Biochemist: What surface does the binder cover on our target, a MarR-family DNA-binding transcriptional regulator from Rhodobacterales?

Target: MTQDLPGFDLEHYVPYQFSVISAQLSANLAALYRDRFGISVAEWRILVNLAYSDSRTVRDIQQRVRLDKAKVSRAVVQLESRGLLTKEIDGTDRRLLHLELTDAGRQMVCELVPLANKFQDQVAQKLSLDIADLQSQLAHLMKELSDGETL

Starting binder: GDDDDDDDDDDELQYLMIAKILDPEIKKANGITDDDAFDELFDEYSEFVKERGGFESEEELEELFEEFLASR

Here is the predicted structure of the unmutated complex.
């Protein structure tokens, strides 16, 4: 017996599980938004951010939705061309753009959100869990990881 | 942070104008949207524009795009 491997179980390794689940959920959501509304995931994230947060500049939105400049820029161009948002140059720093939903953009969010909520409900049903408990644990982990508390 | 100093100097309007020029050209070339192609060319074209000192108009940016394509 020259060596023994340490114990390890990839199927139940939590970082691996999150990676697989994230990829699967993202793919399913992307298909839903594309098929129903003809929008990308990036466009969806920007619309929801504009509807529900105080983020107003493209820079703030880019950081909050965790997309690079290219993806954010492309999505803003697409949403503006469809009349779903407007842009305005910041009154203090001309390099910053403020984004705002139009009435059409707000109406689209009103149609998107029930589908997003239904999707989450379907995931919760598959887990046989109280979704509130799952949400609490995920929020706690997200906070711990963003506060720089690393393992 | 320090790794993001270039982001503090970013001109968000200029990036949107760059994307506005590039996006229809990717759609024309591919017949469909290709996110990977867009991301790569966006970075290259943005750097090309920066190296030439930026632009002051959409017409100037379109001229830079033609120069960019010719240089590739």
């Amino acid at each position: 017996m020259t060596q023994d491997l340490p114990g390890f179980d990839l199927e139940h390794y939590v970082p691996y599980q999150f990676s697989v689940i994230s990829a699967q959920l993202s793919a399913n959501l992307a298909a839903l938004y594309r098929d129903r509304f003809g929008i990308s995931v990036a466009e969806w994230r920007i619309l929801v951010n504009l509807a529900y947060s105080d983020s107003r500049t493209v820079r703030d939105i880019q950081q909050r939705v965790r997309l690079d400049k290219a993806k954010v820029s492309r999505a803003v161009v697409q949403l503006e061309s469809r009349g779903l948002l407007t842009k305005e140059i910041d009154g203090t720093d001309r390099r910053l753009l403020h984004l705002e939903l139009t009435d059409a953009g707000r109406q689209m969010v009103c149609e998107l959100v029930p589908l997003a909520n239904k999707f989450q409900d379907q995931v919760a049903q598959k887990l046989s869990l109280d979704i509130a408990d799952l949400q609490s644990q995920l929020a706690h982990l997200m906070k711990e990881l963003s506060d720089g508390e690393t393992l | 942070g320090d790794d993001d100093d270039d982001d503090d100097d970013d001109d968000e309007l200029q990036y949107l104008m760059i994307a506005k020029i590039l996006d229809p050209e990717i759609k024309k070339a591919n017949g469909i949207t290709d996110d990977d192609a867009f991301d790569e060319l966006f970075d290259e074209y943005s750097e090309f524009v920066k190296e030439r000192g930026g632009f002051e108009s959409e017409e100037e940016l379109e001229e830079l795009f033609e120069e960019f394509l010719a240089s590739r």

Structural biologist: A patch of helices, strands and loops that mixes basic and hydrophobic side chains. Every structure and outcome here is a computed prediction, with no binding measured. Each mutant is compared with the reference, the best binder so far.

Biochemist: What do the binder replacements D9Y and D10M do?

Structural biologist: Both aspartates lie in the opening loop, with no known contacts, since the starting binder cannot be reliably placed. The mutant comes out behind in the prediction. Its placement is also uncertain, so contacts offer no explanation.

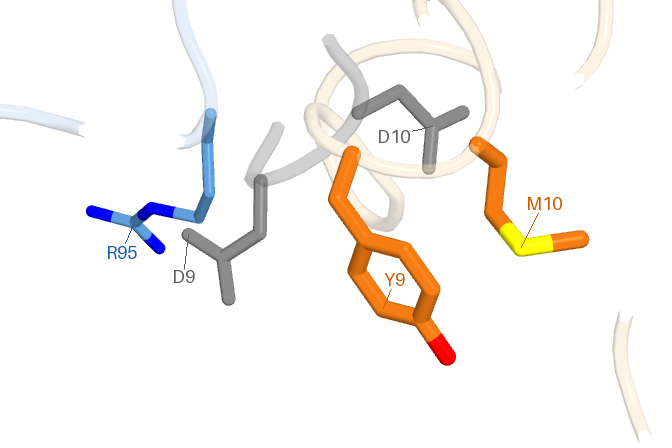
D9Y and D10M near target Arg95, old binder overlaid on the new pose, with old side chains gray, new ones orange and target residues blue. Only one of the repeated predictions is pictured each time, with dashes for its possible hydrogen bonds; the discussion ignores those that don't recur across predictions.

Biochemist: And D9N with L13F?

Structural biologist: Leu13, in the binder's first helix, likewise has no dependable partner. The predicted effect is negative, and again no trustworthy pose shows why.

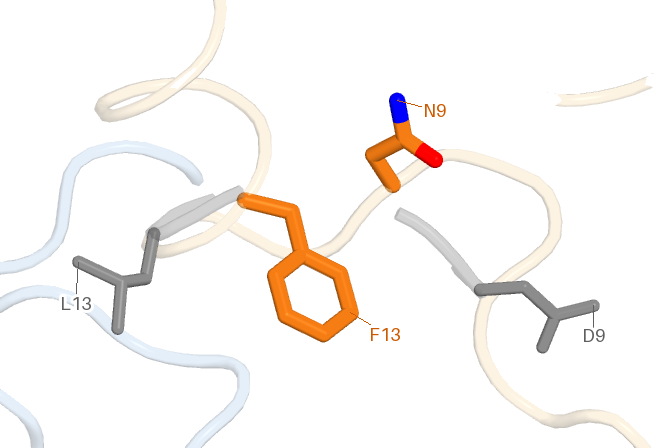
D9N and L13F, old binder overlaid on the new pose, with no target residue close enough to draw.

Biochemist: What about P24K and F38W?

Structural biologist: Pro24 is in the first helix and Phe38 in the second, neither with established contacts. The modelled interaction gets far stronger, making this the reference. The binder now settles with Trp38 against target Ala70 and Arg74, while Lys24 has no lasting partner. The broad indole may anchor it, or removing proline may steady the helix; the pair doesn't separate these.

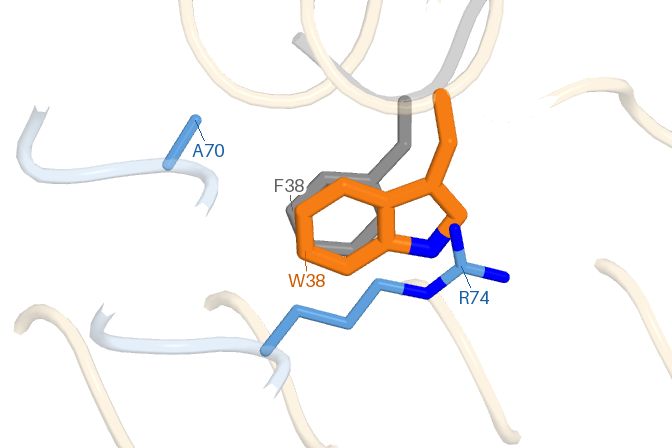
F38W with target Ala70 and Arg74.

Biochemist: How do A19L and D43N fare?

Structural biologist: Binder Ala19 rests on target Ser73, and Asp43 grazes target Ala70. Predicted affinity decreases sharply. The pose becomes unreliable, perhaps because leucine crowds a spot that fits a methyl group.

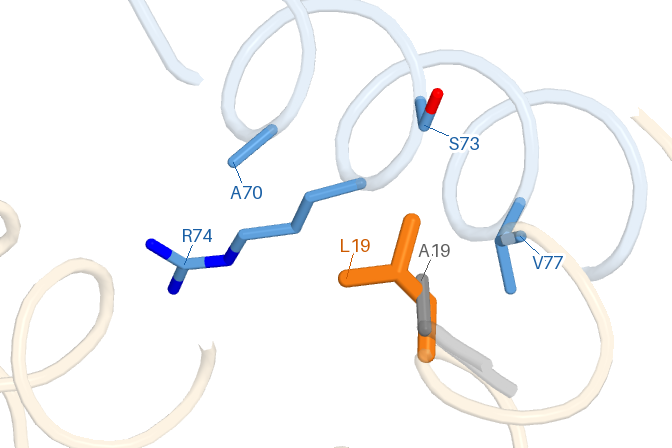
A19L with target Ala70, Ser73, Arg74 and Val77.

Biochemist: Suppose we take D6N and Y15L.

Structural biologist: Binder Asp6 forms a salt bridge with target Arg59, and Tyr15 leans on target Lys69. The pair is predicted to be harmless, so the reference stays. Asn6 lets go, Leu15 only brushes the target's Lys69 and Ser73, and binder Leu13 picks up target Lys87, possibly compensating.

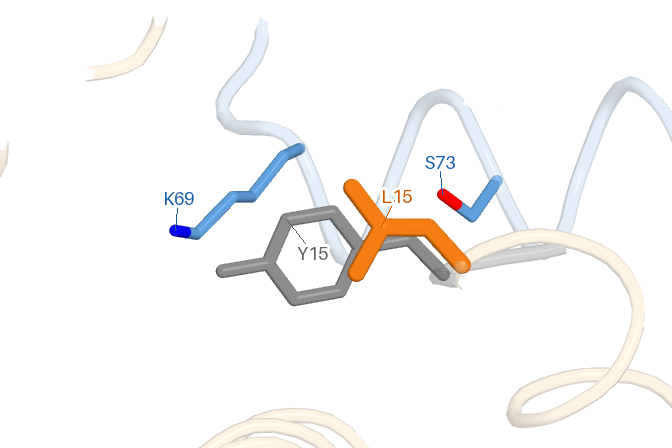
Y15L with target Lys69 and Ser73.

Biochemist: What happens with D2E and F42H?

Structural biologist: Binder Asp2 holds nothing, whereas Phe42 covers the target's Lys69, Ala70 and Ser73. This mutant falls far behind in the prediction. No clear pose survives, plausibly because the smaller, polar histidine cannot replace that hydrophobic cover.

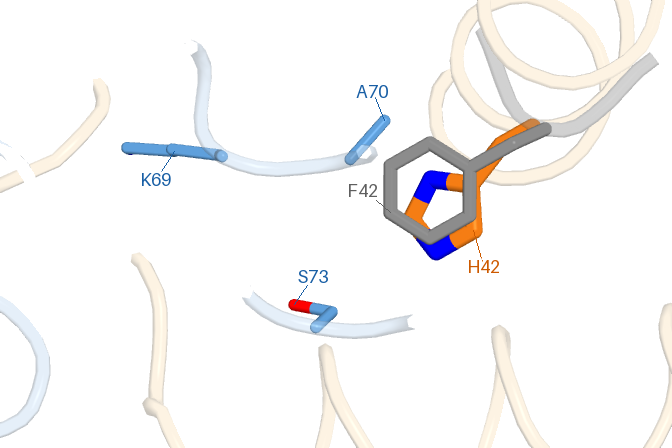
F42H with target Lys69, Ala70 and Ser73.

Biochemist: And D9S with D23F?

Structural biologist: Binder Asp9 pairs with target Arg95, while Asp23 pairs with target Arg74 and hydrogen-bonds to Gln78. The predicted effect is strongly negative. Placement turns uncertain, probably because neither serine nor phenylalanine can supply the lost charge.

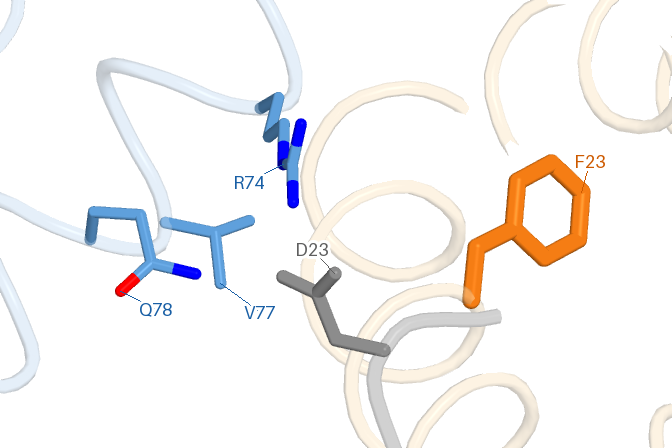
D23F overlaid on the earlier pose, with target Arg74, Val77 and Gln78.

Biochemist: Where do D11N and E12W lead?

Structural biologist: Binder Asp11 has no regular partner. Glu12 lies against the target's Val58, Arg59, Leu96 and Leu97, with backbone hydrogen bonds and a salt bridge to Arg59. Predicted affinity increases, and both replacements enter the reference. Trp12 spreads across the target's Val58, Arg59, Gln62, Lys69 and Val72, Asn11 skims target Arg95, and binder Tyr15 gains a hydrogen bond to Lys69. Burying the large ring likely outweighs the lost salt bridge, though Asn11 may contribute.

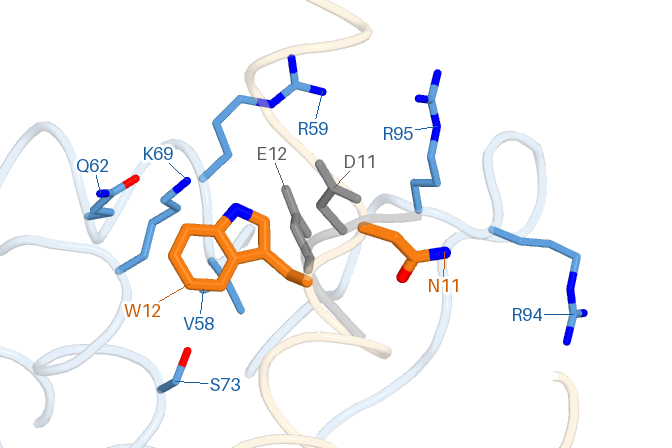
D11N and E12W with target residues including Val58, Arg59, Gln62, Lys69 and Arg95.

Biochemist: What of L16T and D43L?

Structural biologist: Binder Leu16 nestles among the target's Ser73, Val76, Val77, Lys87 and Leu97; Asp43 hardly reaches Ala70. The prediction is essentially unchanged. Thr16 keeps Val76 and hydrogen-bonds to Lys87, while binder Leu43 meets target Lys69 and binder Leu13 reaches Leu97, perhaps offsetting the lost packing.

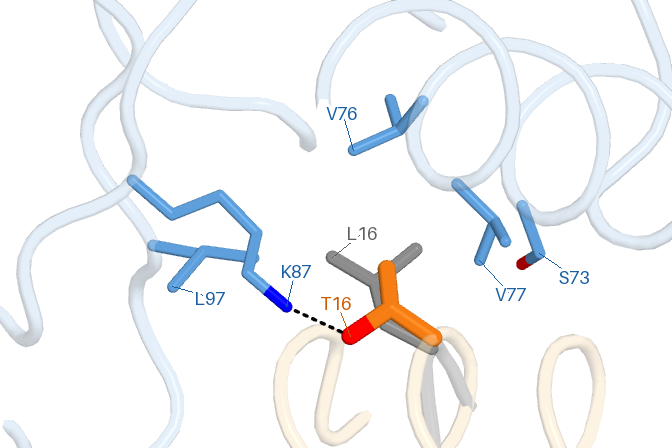
L16T with target Ser73, Val76, Val77, Lys87 and Leu97.

Biochemist: How about L13I and D39A?

Structural biologist: Binder Leu13 touches target Ile89. Asp39 sits on target Ala70 and pairs with Lys71, but lies near the target's like-charged Asp68. The predicted effect is neutral. Ile13 keeps Ile89, Ala39 makes only glancing contact, and binder Asp36 takes over Lys71, which may cover the loss.

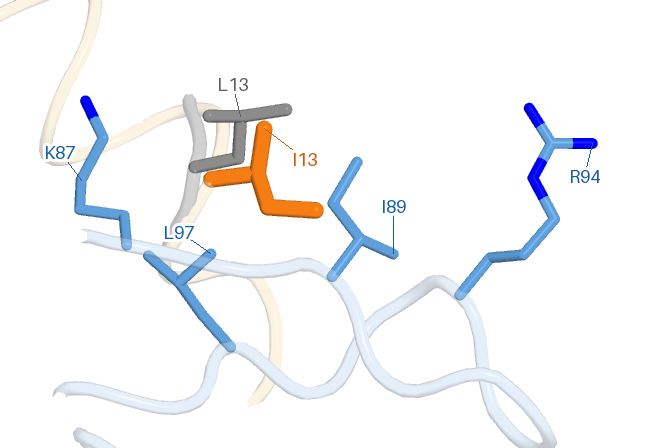
L13I with target Lys87, Ile89, Arg94 and Leu97.

Biochemist: And D6N with L13V?

Structural biologist: Binder Asp6 now just brushes the target's Arg59 and Arg95, and Leu13 rests on Ile89. The mutant comes out level in the prediction. Asn6 is unengaged, while Val13 meets the target's Ile89, Arg95 and Leu97, suggesting that various hydrophobic shapes fit here.

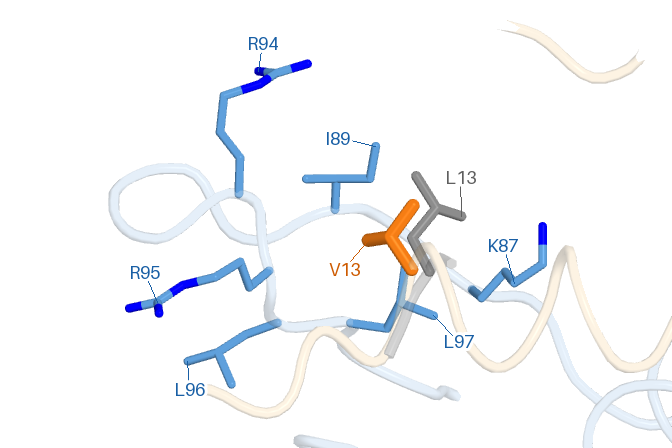
L13V with target residues including Ile89, Arg95 and Leu97.

Biochemist: What do L13Y and L16V give?

Structural biologist: Binder Leu13 contacts target Ile89, and Leu16, a helical turn away, fills the patch around target Val76. The pair is predicted to be helpful and joins the reference. Tyr13 spans the target's Ile89 and Leu97; Val16 gives up Val77 but keeps its other partners. A larger ring beside a smaller neighbor may fit the strands better, though neither can be credited alone.

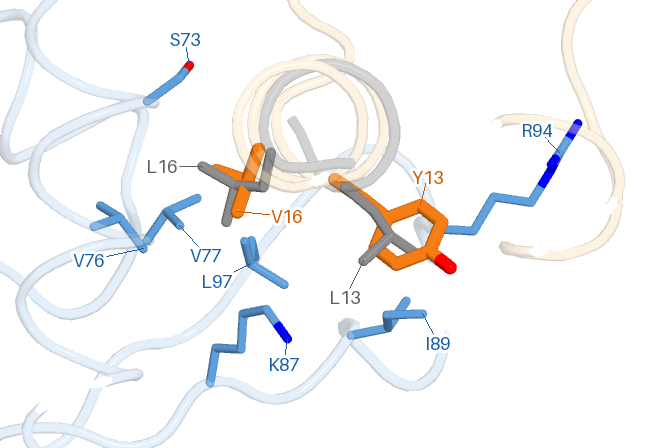
L13Y and L16V with target residues including Val76, Lys87, Ile89 and Leu97.

Biochemist: What about D9Q and A19E?

Structural biologist: Binder Asp9 grazes target Lys69, and Ala19 still sits on Ser73. The modelled interaction gets much weaker. Gln9 skims target Arg95. Glu19 gains a salt bridge to target Arg74, but the binder's Asp23 and Asp35 lose theirs, and Trp12 loses target Val72. As with leucine, a larger side chain at position 19 seems to disrupt the fit.

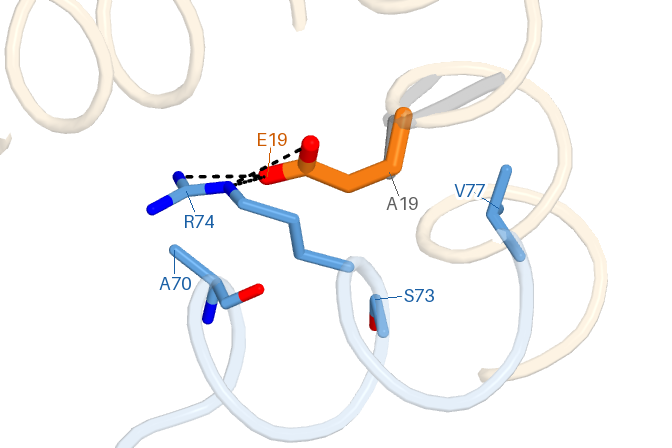
A19E with target Ala70, Ser73, Arg74 and Val77.

Biochemist: And G1S with D9E?

Structural biologist: Binder Gly1 is free of the target, and Asp9 has only its light touch on Lys69. Predicted affinity holds steady. Neither new residue engages, so that touch appears dispensable.

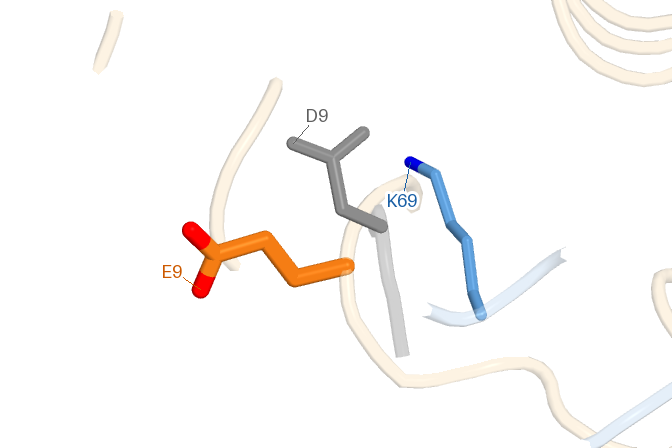
D9E with target Lys69.

Biochemist: How do N11Y and D23W turn out?

Structural biologist: Binder Asn11 lies against target Arg95, and Asp23 holds the target's Arg74 and Gln78. The pair is predicted to be very harmful. The binder shifts: Trp23 rests on the target's Val77 and Gln78, binder Lys20 loses Val77, and Tyr11 scarcely reaches Arg95. Aromatic packing seems a poor substitute for the salt bridge, although Tyr11 may share responsibility.

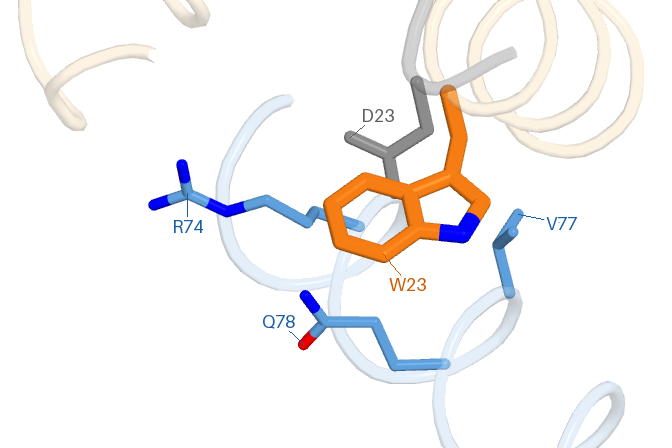
D23W with target Arg74, Val77 and Gln78.

Biochemist: Take D2N and D5A.

Structural biologist: Neither binder aspartate holds the target. The prediction barely moves. The new residues are equally unattached, so these charges look unnecessary.

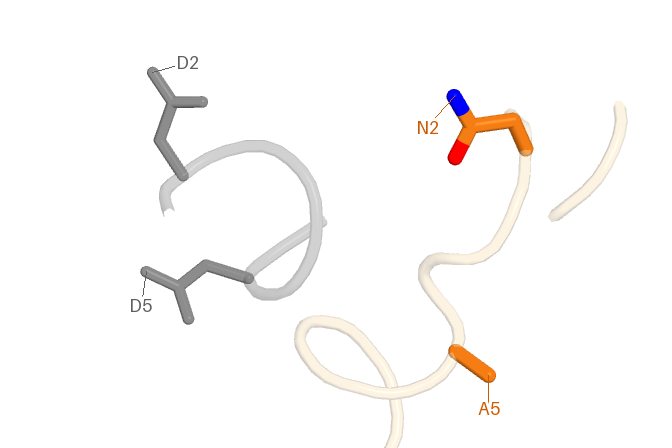
D2N and D5A, old binder overlaid on the new pose, with no target residue close enough to draw.

Biochemist: And D2N with E56D?

Structural biologist: Like Asp2, binder Glu56 is a loop residue without a stable partner. The predicted effect is negligible, presumably because both positions stay out of the interface.

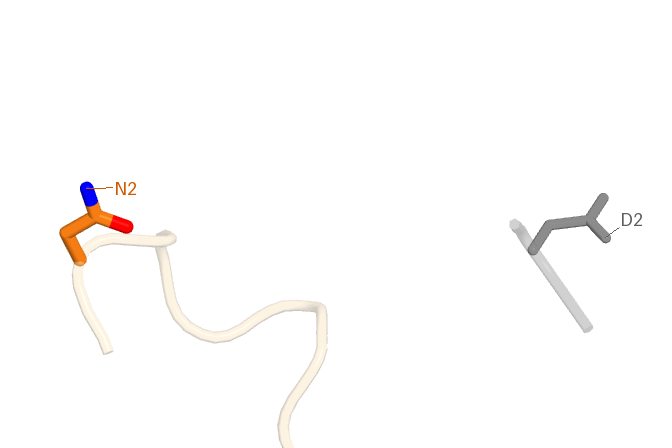
D2N, old binder overlaid on the new pose, with no target residue close enough to draw.

Biochemist: What do D3F and D23E do?

Structural biologist: Binder Asp3 is unengaged, while Asp23 bonds to the target's Arg74 and Gln78. These replacements are predicted to be harmless, leaving the reference in place. Phe3 finds no partner, and Glu23 keeps both bonds, suggesting that the carboxylate matters more than its reach.

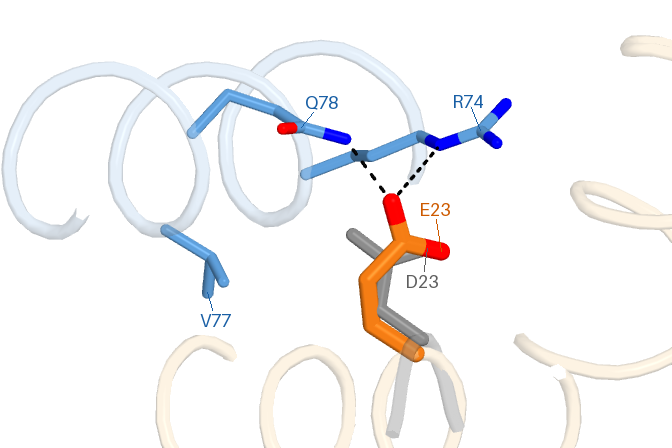
D23E with target Arg74, Val77 and Gln78.

Biochemist: Which binder is best overall, and what does this target want?

Structural biologist: The one carrying D11N, E12W, L13Y, L16V, P24K and F38W, far ahead of the start in the prediction and confidently placed.

Final binder: GDDDDDDDDDNWYQYVMIAKILDKEIKKANGITDDDAWDELFDEYSEFVKERGGFESEEELEELFEEFLASR

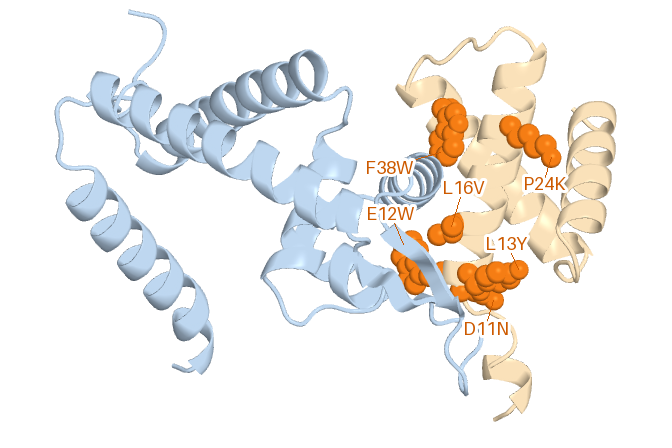
The final complex, target pale blue and binder pale orange, with side chains that differ from the start as orange spheres.

Structural biologist: With the caution that replacements always come in pairs, the predictions favor aromatic binder residues over the target's helices: Trp12 by Val58 and Val72, Trp38 on Ala70 and Arg74, and Phe42 on Lys69, Ala70 and Ser73. They favor a hydrophobic side chain at binder position 13, best seen as tyrosine over target Ile89 and Leu97, alongside a compact valine at 16.

Binder position 19 does best as small alanine, and 23 as an acid facing target Arg74 and Gln78. The binder's Asp8, Asp35 and Asp39 add salt bridges to the target's Arg95, Arg74 and Lys71, respectively, while its extreme N-terminus seems to matter little. The predictions argue against bulk at 19, an aromatic ring at 23 and histidine at 42.